Scientist: The target is a GNAT family acetyltransferase from Caproicibacter: MELLIRTAGKSDYGAVHELLCCLHRLHVSARPDVFAEADPMTEEEYASLLENAGKFTIVAQEKEGGVAGFCSVTLRSPSERPELKKRTVAFVNDLCVMERLRNRGIGKRLLEEARNISRRKGAESMELTVWSFNRAAYRLYREMGMSERSIILEQRL

The starting minibinder is: RLTAYQLVRRMRRAVREGDEAEARRLLDEMMAQIAAGESPEQFADRFQWAAEDTYDFETGKYMYRQLRQILKMGPEERLRGVLELFR

Computed backbone of the complex, before any changes:
Amino acid sequence: MELLIRTAGKSDYGAVHELLCCLHRLHVSARPDVFAEADPMTEEEYASLLENAGKFTIVAQEKEGGVAGFCSVTLRSPSERPELKKRTVAFVNDLCVMERLRNRGIGKRLLEEARNISRRKGAESMELTVWSFNRAAYRLYREMGMSERSIILEQRL
Amino acid sequence: RLTAYQLVRRMRRAVREGDEAEARRLLDEMMAQIAAGESPEQFADRFQWAAEDTYDFETGKYMYRQLRQILKMGPEERLRGVLELFR
Repeated sequence: MELLIRTAGKSDYGAVHELLCCLHRLHVSARPDVFAEADPMTEEEYASLLENAGKFTIVAQEKEGGVAGFCSVTLRSPSERPELKKRTVAFVNDLCVMERLRNRGIGKRLLEEARNISRRKGAESMELTVWSFNRAAYRLYREMGMSERSIILEQRL
Repeated sequence: RLTAYQLVRRMRRAVREGDEAEARRLLDEMMAQIAAGESPEQFADRFQWAAEDTYDFETGKYMYRQLRQILKMGPEERLRGVLELFR
């Protein structure tokens, strides 16, 4: 599969929104007690995301087709908590691949490029969260060398 | 000047204790930081990160989205929005 990894533009909203809605439906389906049906990103929010110099968004585009996936990253300032050492972190807000195109290395390609951009922009580490039911995403992150930094545990009362 | 972390924690306390005067003072400080040249979006980012440190990542995302809209409101609506956000 031939892919172009490029900076997202305003015209990509429709594709990015569809990817986010699909991912949100996965979360609602897996944990309906936690996630409600809702618009995960309005067009105004997307436009603001693209204009924010502290963030970057990339898409994977098929050579003869549309957007197959996207990745959005925030370059975070060091924490203001006095107990925490100052670190420059690239936080992956979203990493989404079109359902029919999953397991073809697109997510890996996107994350690799996001990591490269983040390193060039001075990030010392890359962080994200993943819900435990999303085993495929977790496996990808582990295969790419990410390790667990913290775990949130839950017990129903 | 207060950090975003201090703002989040103090606002949570003010709302929990019903101290509307303190909540208004904290909101004035937030608006002063924006007036000093920080865009509302940049402030909301710092607020999100502080909320993540105080609560969790999902709450931080929620607070980011709500605060962006709240900051576009007029003065009295803005206070009401912040009080609801921390309720």

Colleague: Every structure and outcome here is a computed prediction of the interface, with no experiment behind it.

Scientist: Take D to N at position 45 and D to E at position 53, in the binder's third helix. D45 hydrogen-bonds to target N52 and forms a salt bridge with target K55; D53 hydrogen-bonds to target S79 and rests against target R81. What happens?

Colleague: The variant scores far below the starting design, which remains the parent sequence. It has no reliable pose, so its contacts are unknown. Leaving K55 without an acidic partner may be the cost.

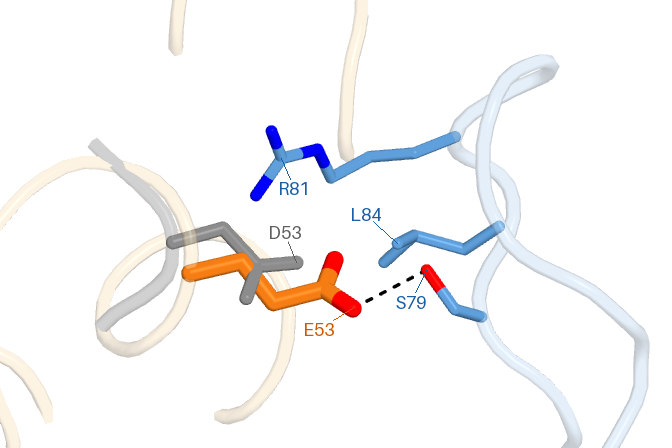
D to E at position 53 near target S79, R81 and L84, with the old side chain gray, the new one orange and target residues blue. Throughout, dashed lines are the polar contacts of just the one model drawn; the text counts only contacts that most of the models share.

Scientist: What about D to N at position 45 with F to V at position 57? F57, in the fourth helix, lies against target F91 and T129.

Colleague: It scores below the parent sequence, again without a dependable pose. The missing charge opposite K55 is a shared suspect, but valine's effect can't be separated out.

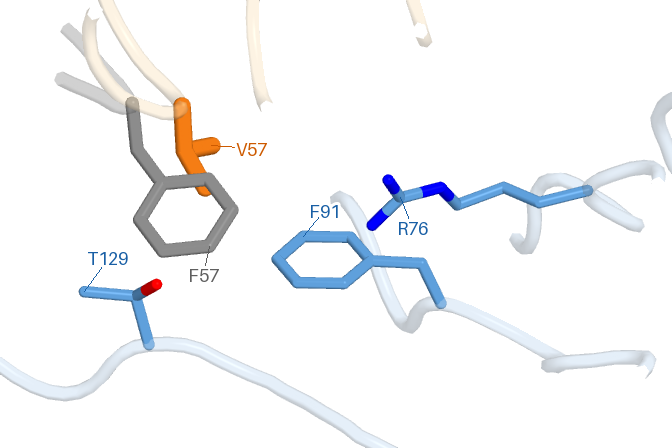
F to V at position 57, with target R76, F91 and T129.

Scientist: Suppose we combine V to F at position 8, Q to E at position 42, F to P at position 57 and K to R at position 61. Of those binder residues, only F57 steadily touches the target.

Colleague: That scores below the parent sequence, and its placement is uncertain. Proline lacks a backbone NH and might disturb the fourth helix, though any of the edits could contribute.

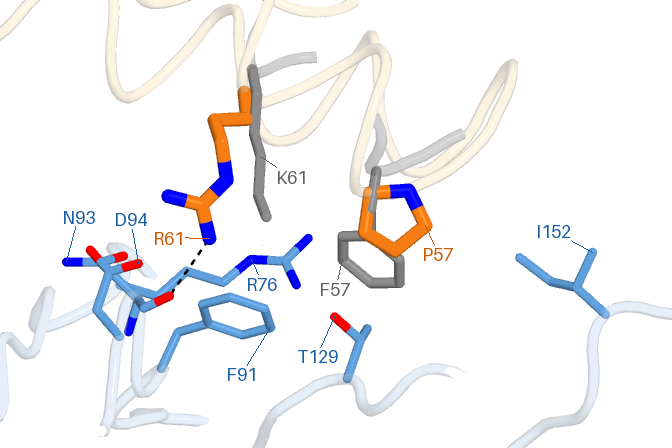
F to P at position 57 and K to R at position 61, near target R76, F91, N93 and T129.

Scientist: And D to S at position 45 with Y to S at position 64? Binder D45 pairs with target K55, which binder Y64 only grazes.

Colleague: The result is far below the parent sequence, with no trustworthy pose. Short, neutral serines probably leave that lysine poorly partnered.

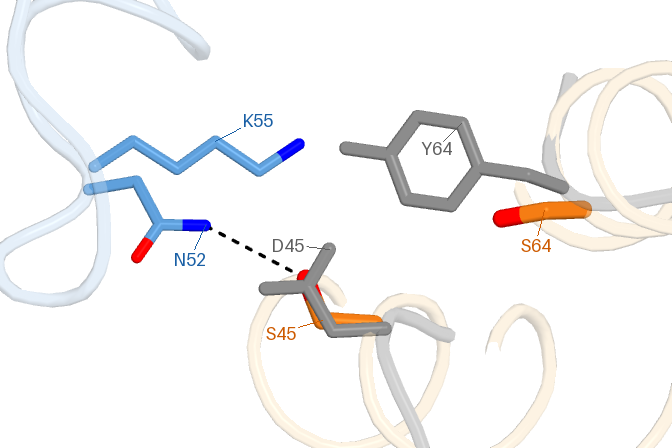
D to S at position 45 and Y to S at position 64, with target N52 and K55.

Scientist: How about E to R at position 41 and R to E at position 65? Binder E41 brushes target S48, while binder R65 hydrogen-bonds to the target's D39 backbone and forms a salt bridge with its E45.

Colleague: This variant falls far below the parent sequence. No pose is convincing, but glutamate at 65 would face an acidic patch, so repulsion is plausible.

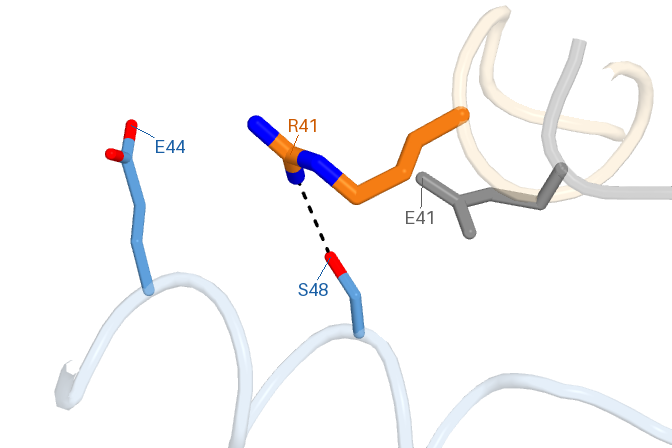
E to R at position 41, with target E44 and S48.

Scientist: Take D to S at position 45 with R to A at position 46. The old residues form salt bridges with target K55 and E80, respectively.

Colleague: It scores far below the parent sequence and cannot be placed with confidence. Neither replacement carries a charge, so losing both pairings is a likely cause.

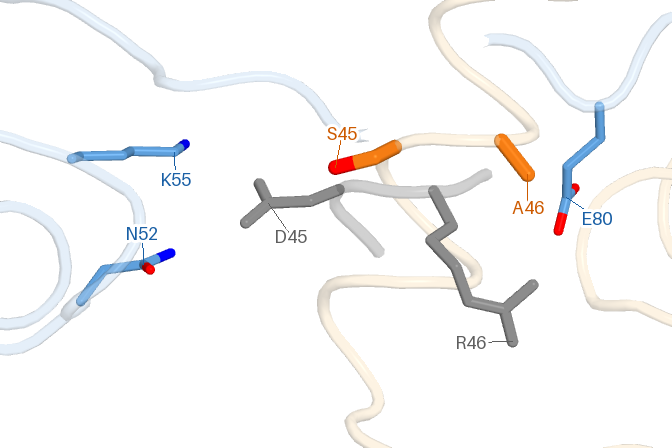
D to S at position 45 and R to A at position 46, laid onto the earlier design's pose, with target N52, K55 and E80.

Scientist: What of F to Y at position 57 and Y to L at position 64? Those are the residues against target F91 and T129 and at the edge of target K55.

Colleague: They score below the parent sequence, with the pose unresolved. A hydroxyl is added at 57 and a ring lost at 64; nothing shows which matters.

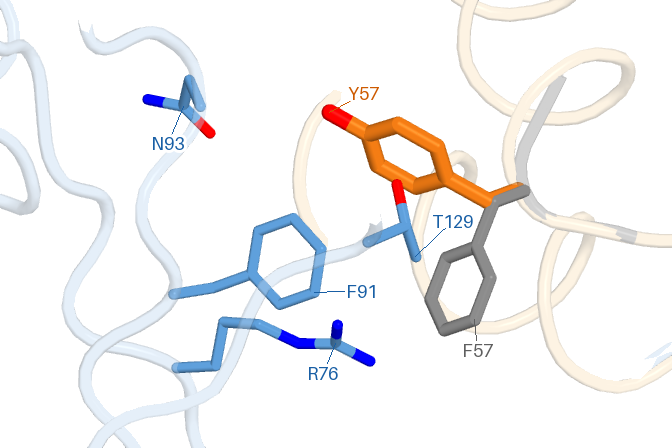
F to Y at position 57, with target R76, F91, N93 and T129.

Scientist: Consider R to Y at position 65 and R to K at position 68. Binder R65 holds target D39 and E45; binder R68 forms a salt bridge with target E44 and a hydrogen bond with target S48.

Colleague: That lands far below the parent sequence, without a credible pose. Both variants replacing R65 fare badly, suggesting this acidic patch favors arginine, although neither isolates it.

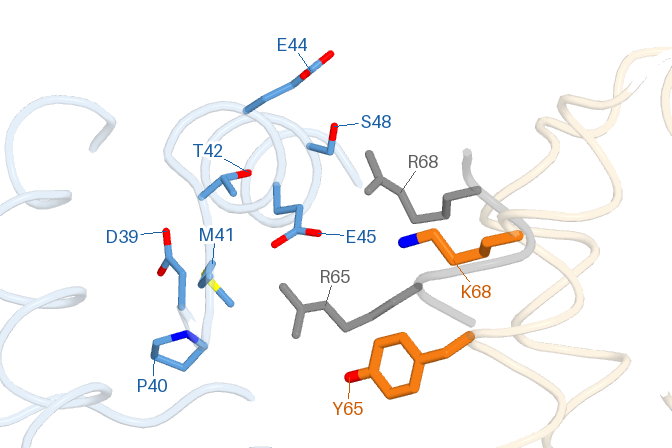
R to Y at position 65 and R to K at position 68, near target D39, E44, E45 and S48.

Scientist: And W to Q at position 49 with D to E at position 53? Binder W49 lies across target T74, R76 and S77, and binder D53 meets target S79 and R81.

Colleague: This scores above the parent sequence and takes its place. Q49 still leans on R76 and hydrogen-bonds to the S77 backbone. E53 keeps the old contacts and adds a backbone hydrogen bond with R81. This polar target loop may prefer flexible hydrogen-bonding partners to a bulky ring, but the edits share the credit.

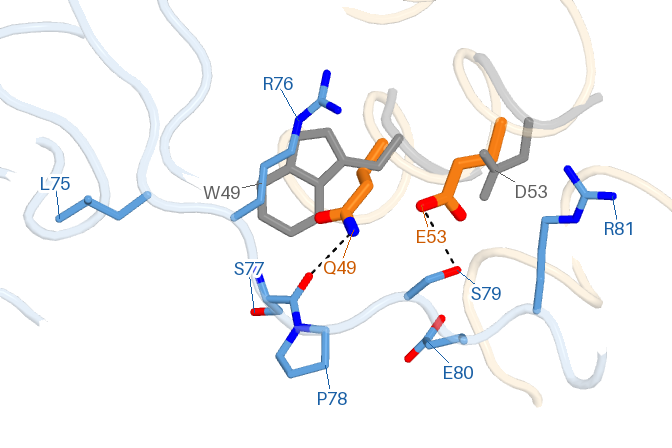
W to Q at position 49 and D to E at position 53, beside the target stretch from L75 to R81.

Scientist: From there, what about A to V at position 4 and G to P at position 74? A4, in the first helix, makes a backbone hydrogen bond with target E80; G74 sits in a binder loop with no lasting contact.

Colleague: The variant scores about level with the parent sequence, so neither edit is kept. V4 retains the bond, which needs no particular side chain, and P74 gains no contact.

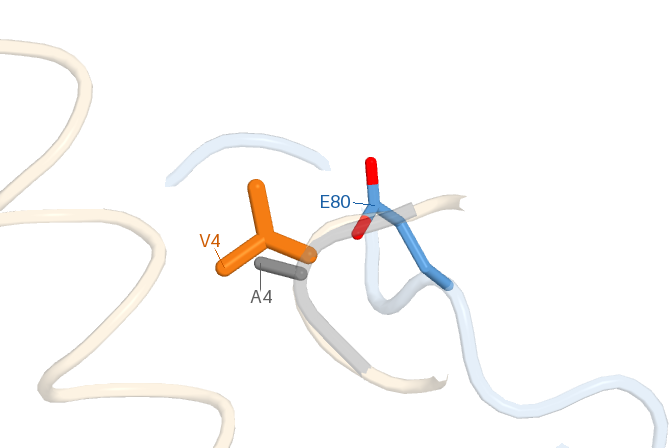
A to V at position 4, with target E80.

Scientist: Suppose G to P at position 74 comes with E to N at position 41, where the glutamate skims target S48.

Colleague: It roughly ties, and the parent sequence stays. Binder N41 settles against target N52, and binder E58 picks up target F35, but these contacts apparently add little.

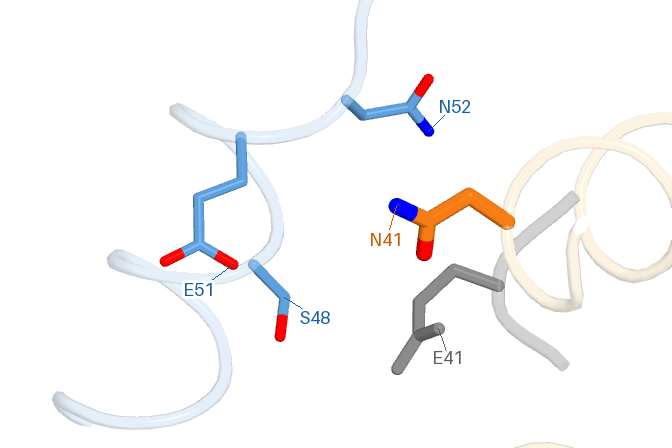
E to N at position 41, with target S48, E51 and N52.

Scientist: Take E to N at position 41, D to N at position 45, Q to E at position 48 and F to V at position 57. E41 skims target S48, D45 holds target N52 and K55, Q48 grazes K55, and F57 meets target F91 and T129.

Colleague: Together they score above the parent sequence, and all are carried forward. Binder E48 takes over the K55 salt bridge while N45 keeps the bond to N52. N41 touches N52 and hydrogen-bonds to the target's E51 backbone, and V57 preserves the phenylalanine's contacts. Binder Y64 now bonds to N52 and rests on K55, though binder R68 loses its bond to S48. The relocated charge may explain why N45 is tolerated here, since earlier variants gave K55 no substitute.

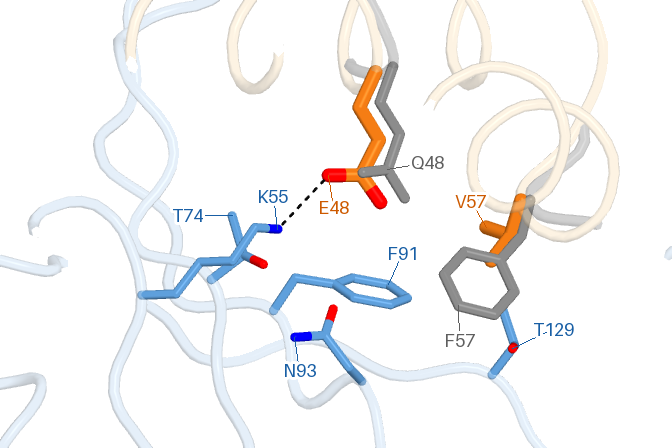
F to V at position 57 and Q to E at position 48, with target K55, T74, F91, N93 and T129.

Scientist: How about R to Q at position 16 and Q to E at position 42, in the first and third helices? Neither residue steadily contacts the target.

Colleague: The score is essentially unchanged, and so is the parent sequence. The replacements make no steady contacts either.

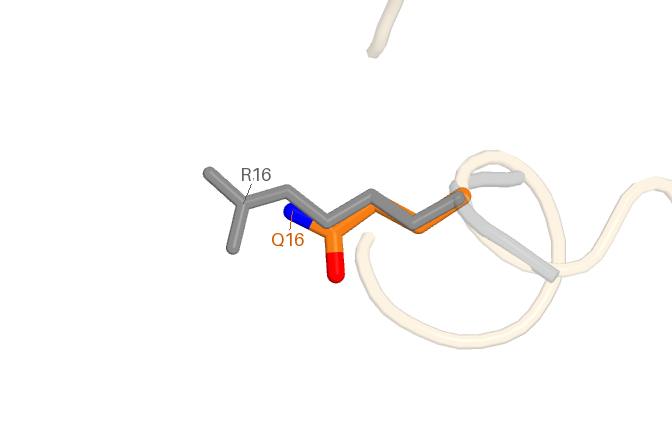
R to Q at position 16, with no target residue close enough to draw.

Scientist: And A to V at position 4 with Q to E at position 42? Only A4 has a steady contact, its backbone bond to target E80.

Colleague: This pair scores above the parent sequence and replaces it. V4 keeps that bond and E42 gains none, so the contacts don't explain the improvement. Each edit has also appeared in a variant that merely tied.

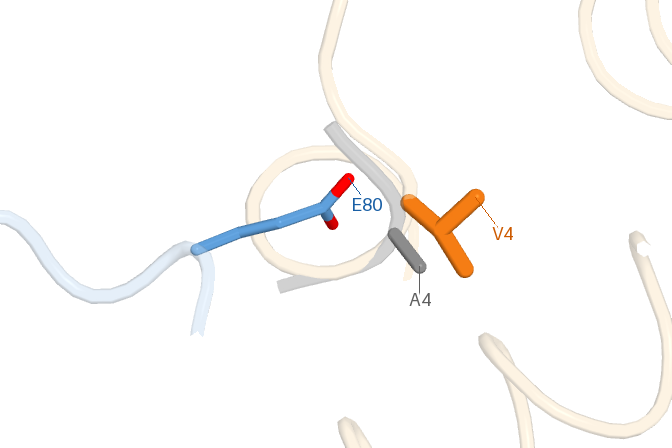
A to V at position 4, beside target E80.

Scientist: What about E to D at position 48 and R to V at position 68? Binder E48 pairs with target K55, and binder R68 now only brushes target S48 and N52.

Colleague: The variant drops far below the parent sequence. D48 keeps the salt bridge, but V68 has no steady contact and binder N41 loses its bond to the E51 backbone. The shorter acid may shift the helix, or the arginine may matter more than its light contacts suggest.

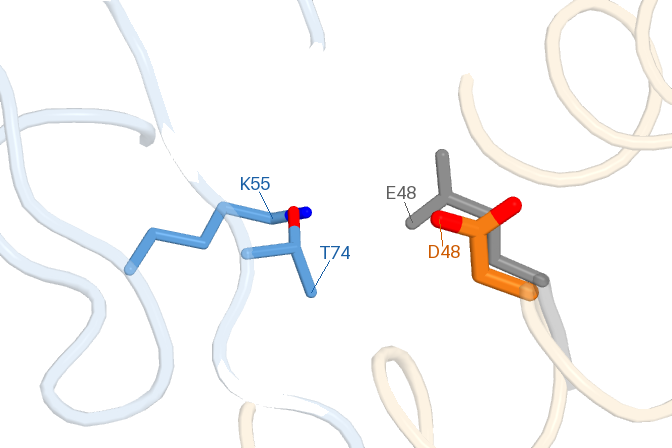
E to D at position 48, with target K55 and T74.

Scientist: Consider Q to D at position 49 and V to D at position 57. Binder Q49 meets target R76 and the S77 backbone; binder V57 lies against target F91 and T129.

Colleague: That scores far below the parent sequence despite added contacts. Both aspartates form salt bridges with R76, binder E52 leans on it too, and binder K61 bonds to the target's N93 backbone. D49 keeps the old contacts, while D57 keeps F91 but loses T129. Crowding acids around one arginine, or burying a charge beside F91, probably outweighs the gains.

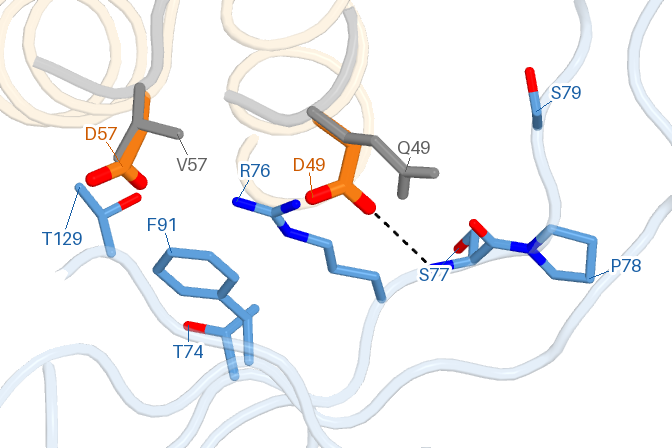
Q to D at position 49 and V to D at position 57, near target R76, S77, F91 and T129.

Scientist: And N to E at position 41 with N to D at position 45? Both asparagines contact target N52, and N41 also bonds to the target's E51 backbone.

Colleague: Restoring those acids scores far below the parent sequence. D45 bonds to N52 and pairs with K55, and binder R68 regains its bond to S48. But E41 loses the backbone bond and hardly reaches N52, while binder Y64 loses its hold on N52 and K55. With binder E48 present, the extra negative charge may unsettle this network.

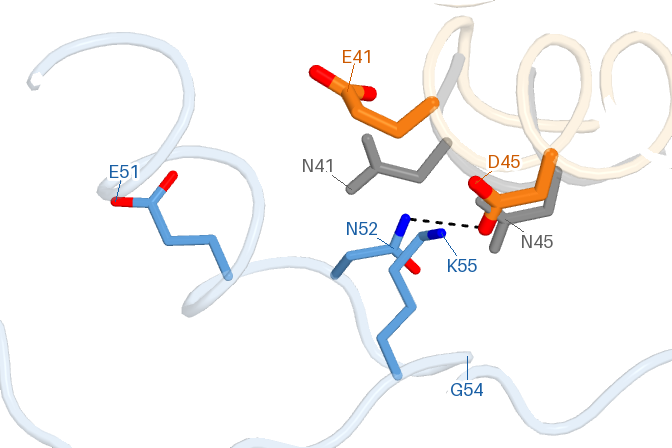
N to D at position 45 and N to E at position 41, with target E51, N52, G54 and K55.

Scientist: Which design is best overall?

Colleague: The one carrying V4, N41, E42, N45, E48, Q49, E53 and V57. It scores far above the start, with a confident predicted interface: RLTVYQLVRRMRRAVREGDEAEARRLLDEMMAQIAAGESPNEFANRFEQAAEETYDVETGKYMYRQLRQILKMGPEERLRGVLELFR

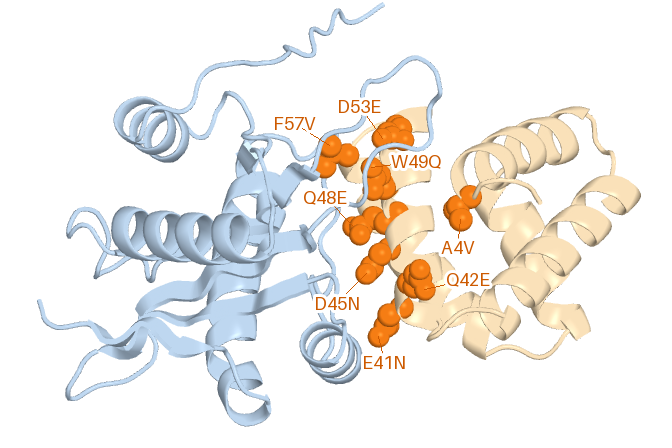
The whole final complex, with the target pale blue, the binder pale orange and side chains that differ from the start as orange spheres.

Scientist: So what does this target want from a binder?

Colleague: The predictions favor neutral hydrogen-bonding residues around target E51 and N52, supplied by binder N41, N45 and Y64, with glutamate at 48 for target K55. Along the target's R76 to R81 loop, they favor glutamine at 49 and glutamates at 52 and 53, with binder residues 3 to 5 against E80 and R81. A hydrophobic side chain such as valine at 57 suits target F91 and T129, and binder E58 meets target W131. Binder R65 and K72 supply positive charge for the acidic patch of D39, E44 and E45.

Because the edits come in groups, the cautions are inferences. The predictions argue against leaving K55 without an acid, crowding acids near N52 or R76, putting charge or proline at 57, replacing R65, and shortening the side chains at 48 and 68 together.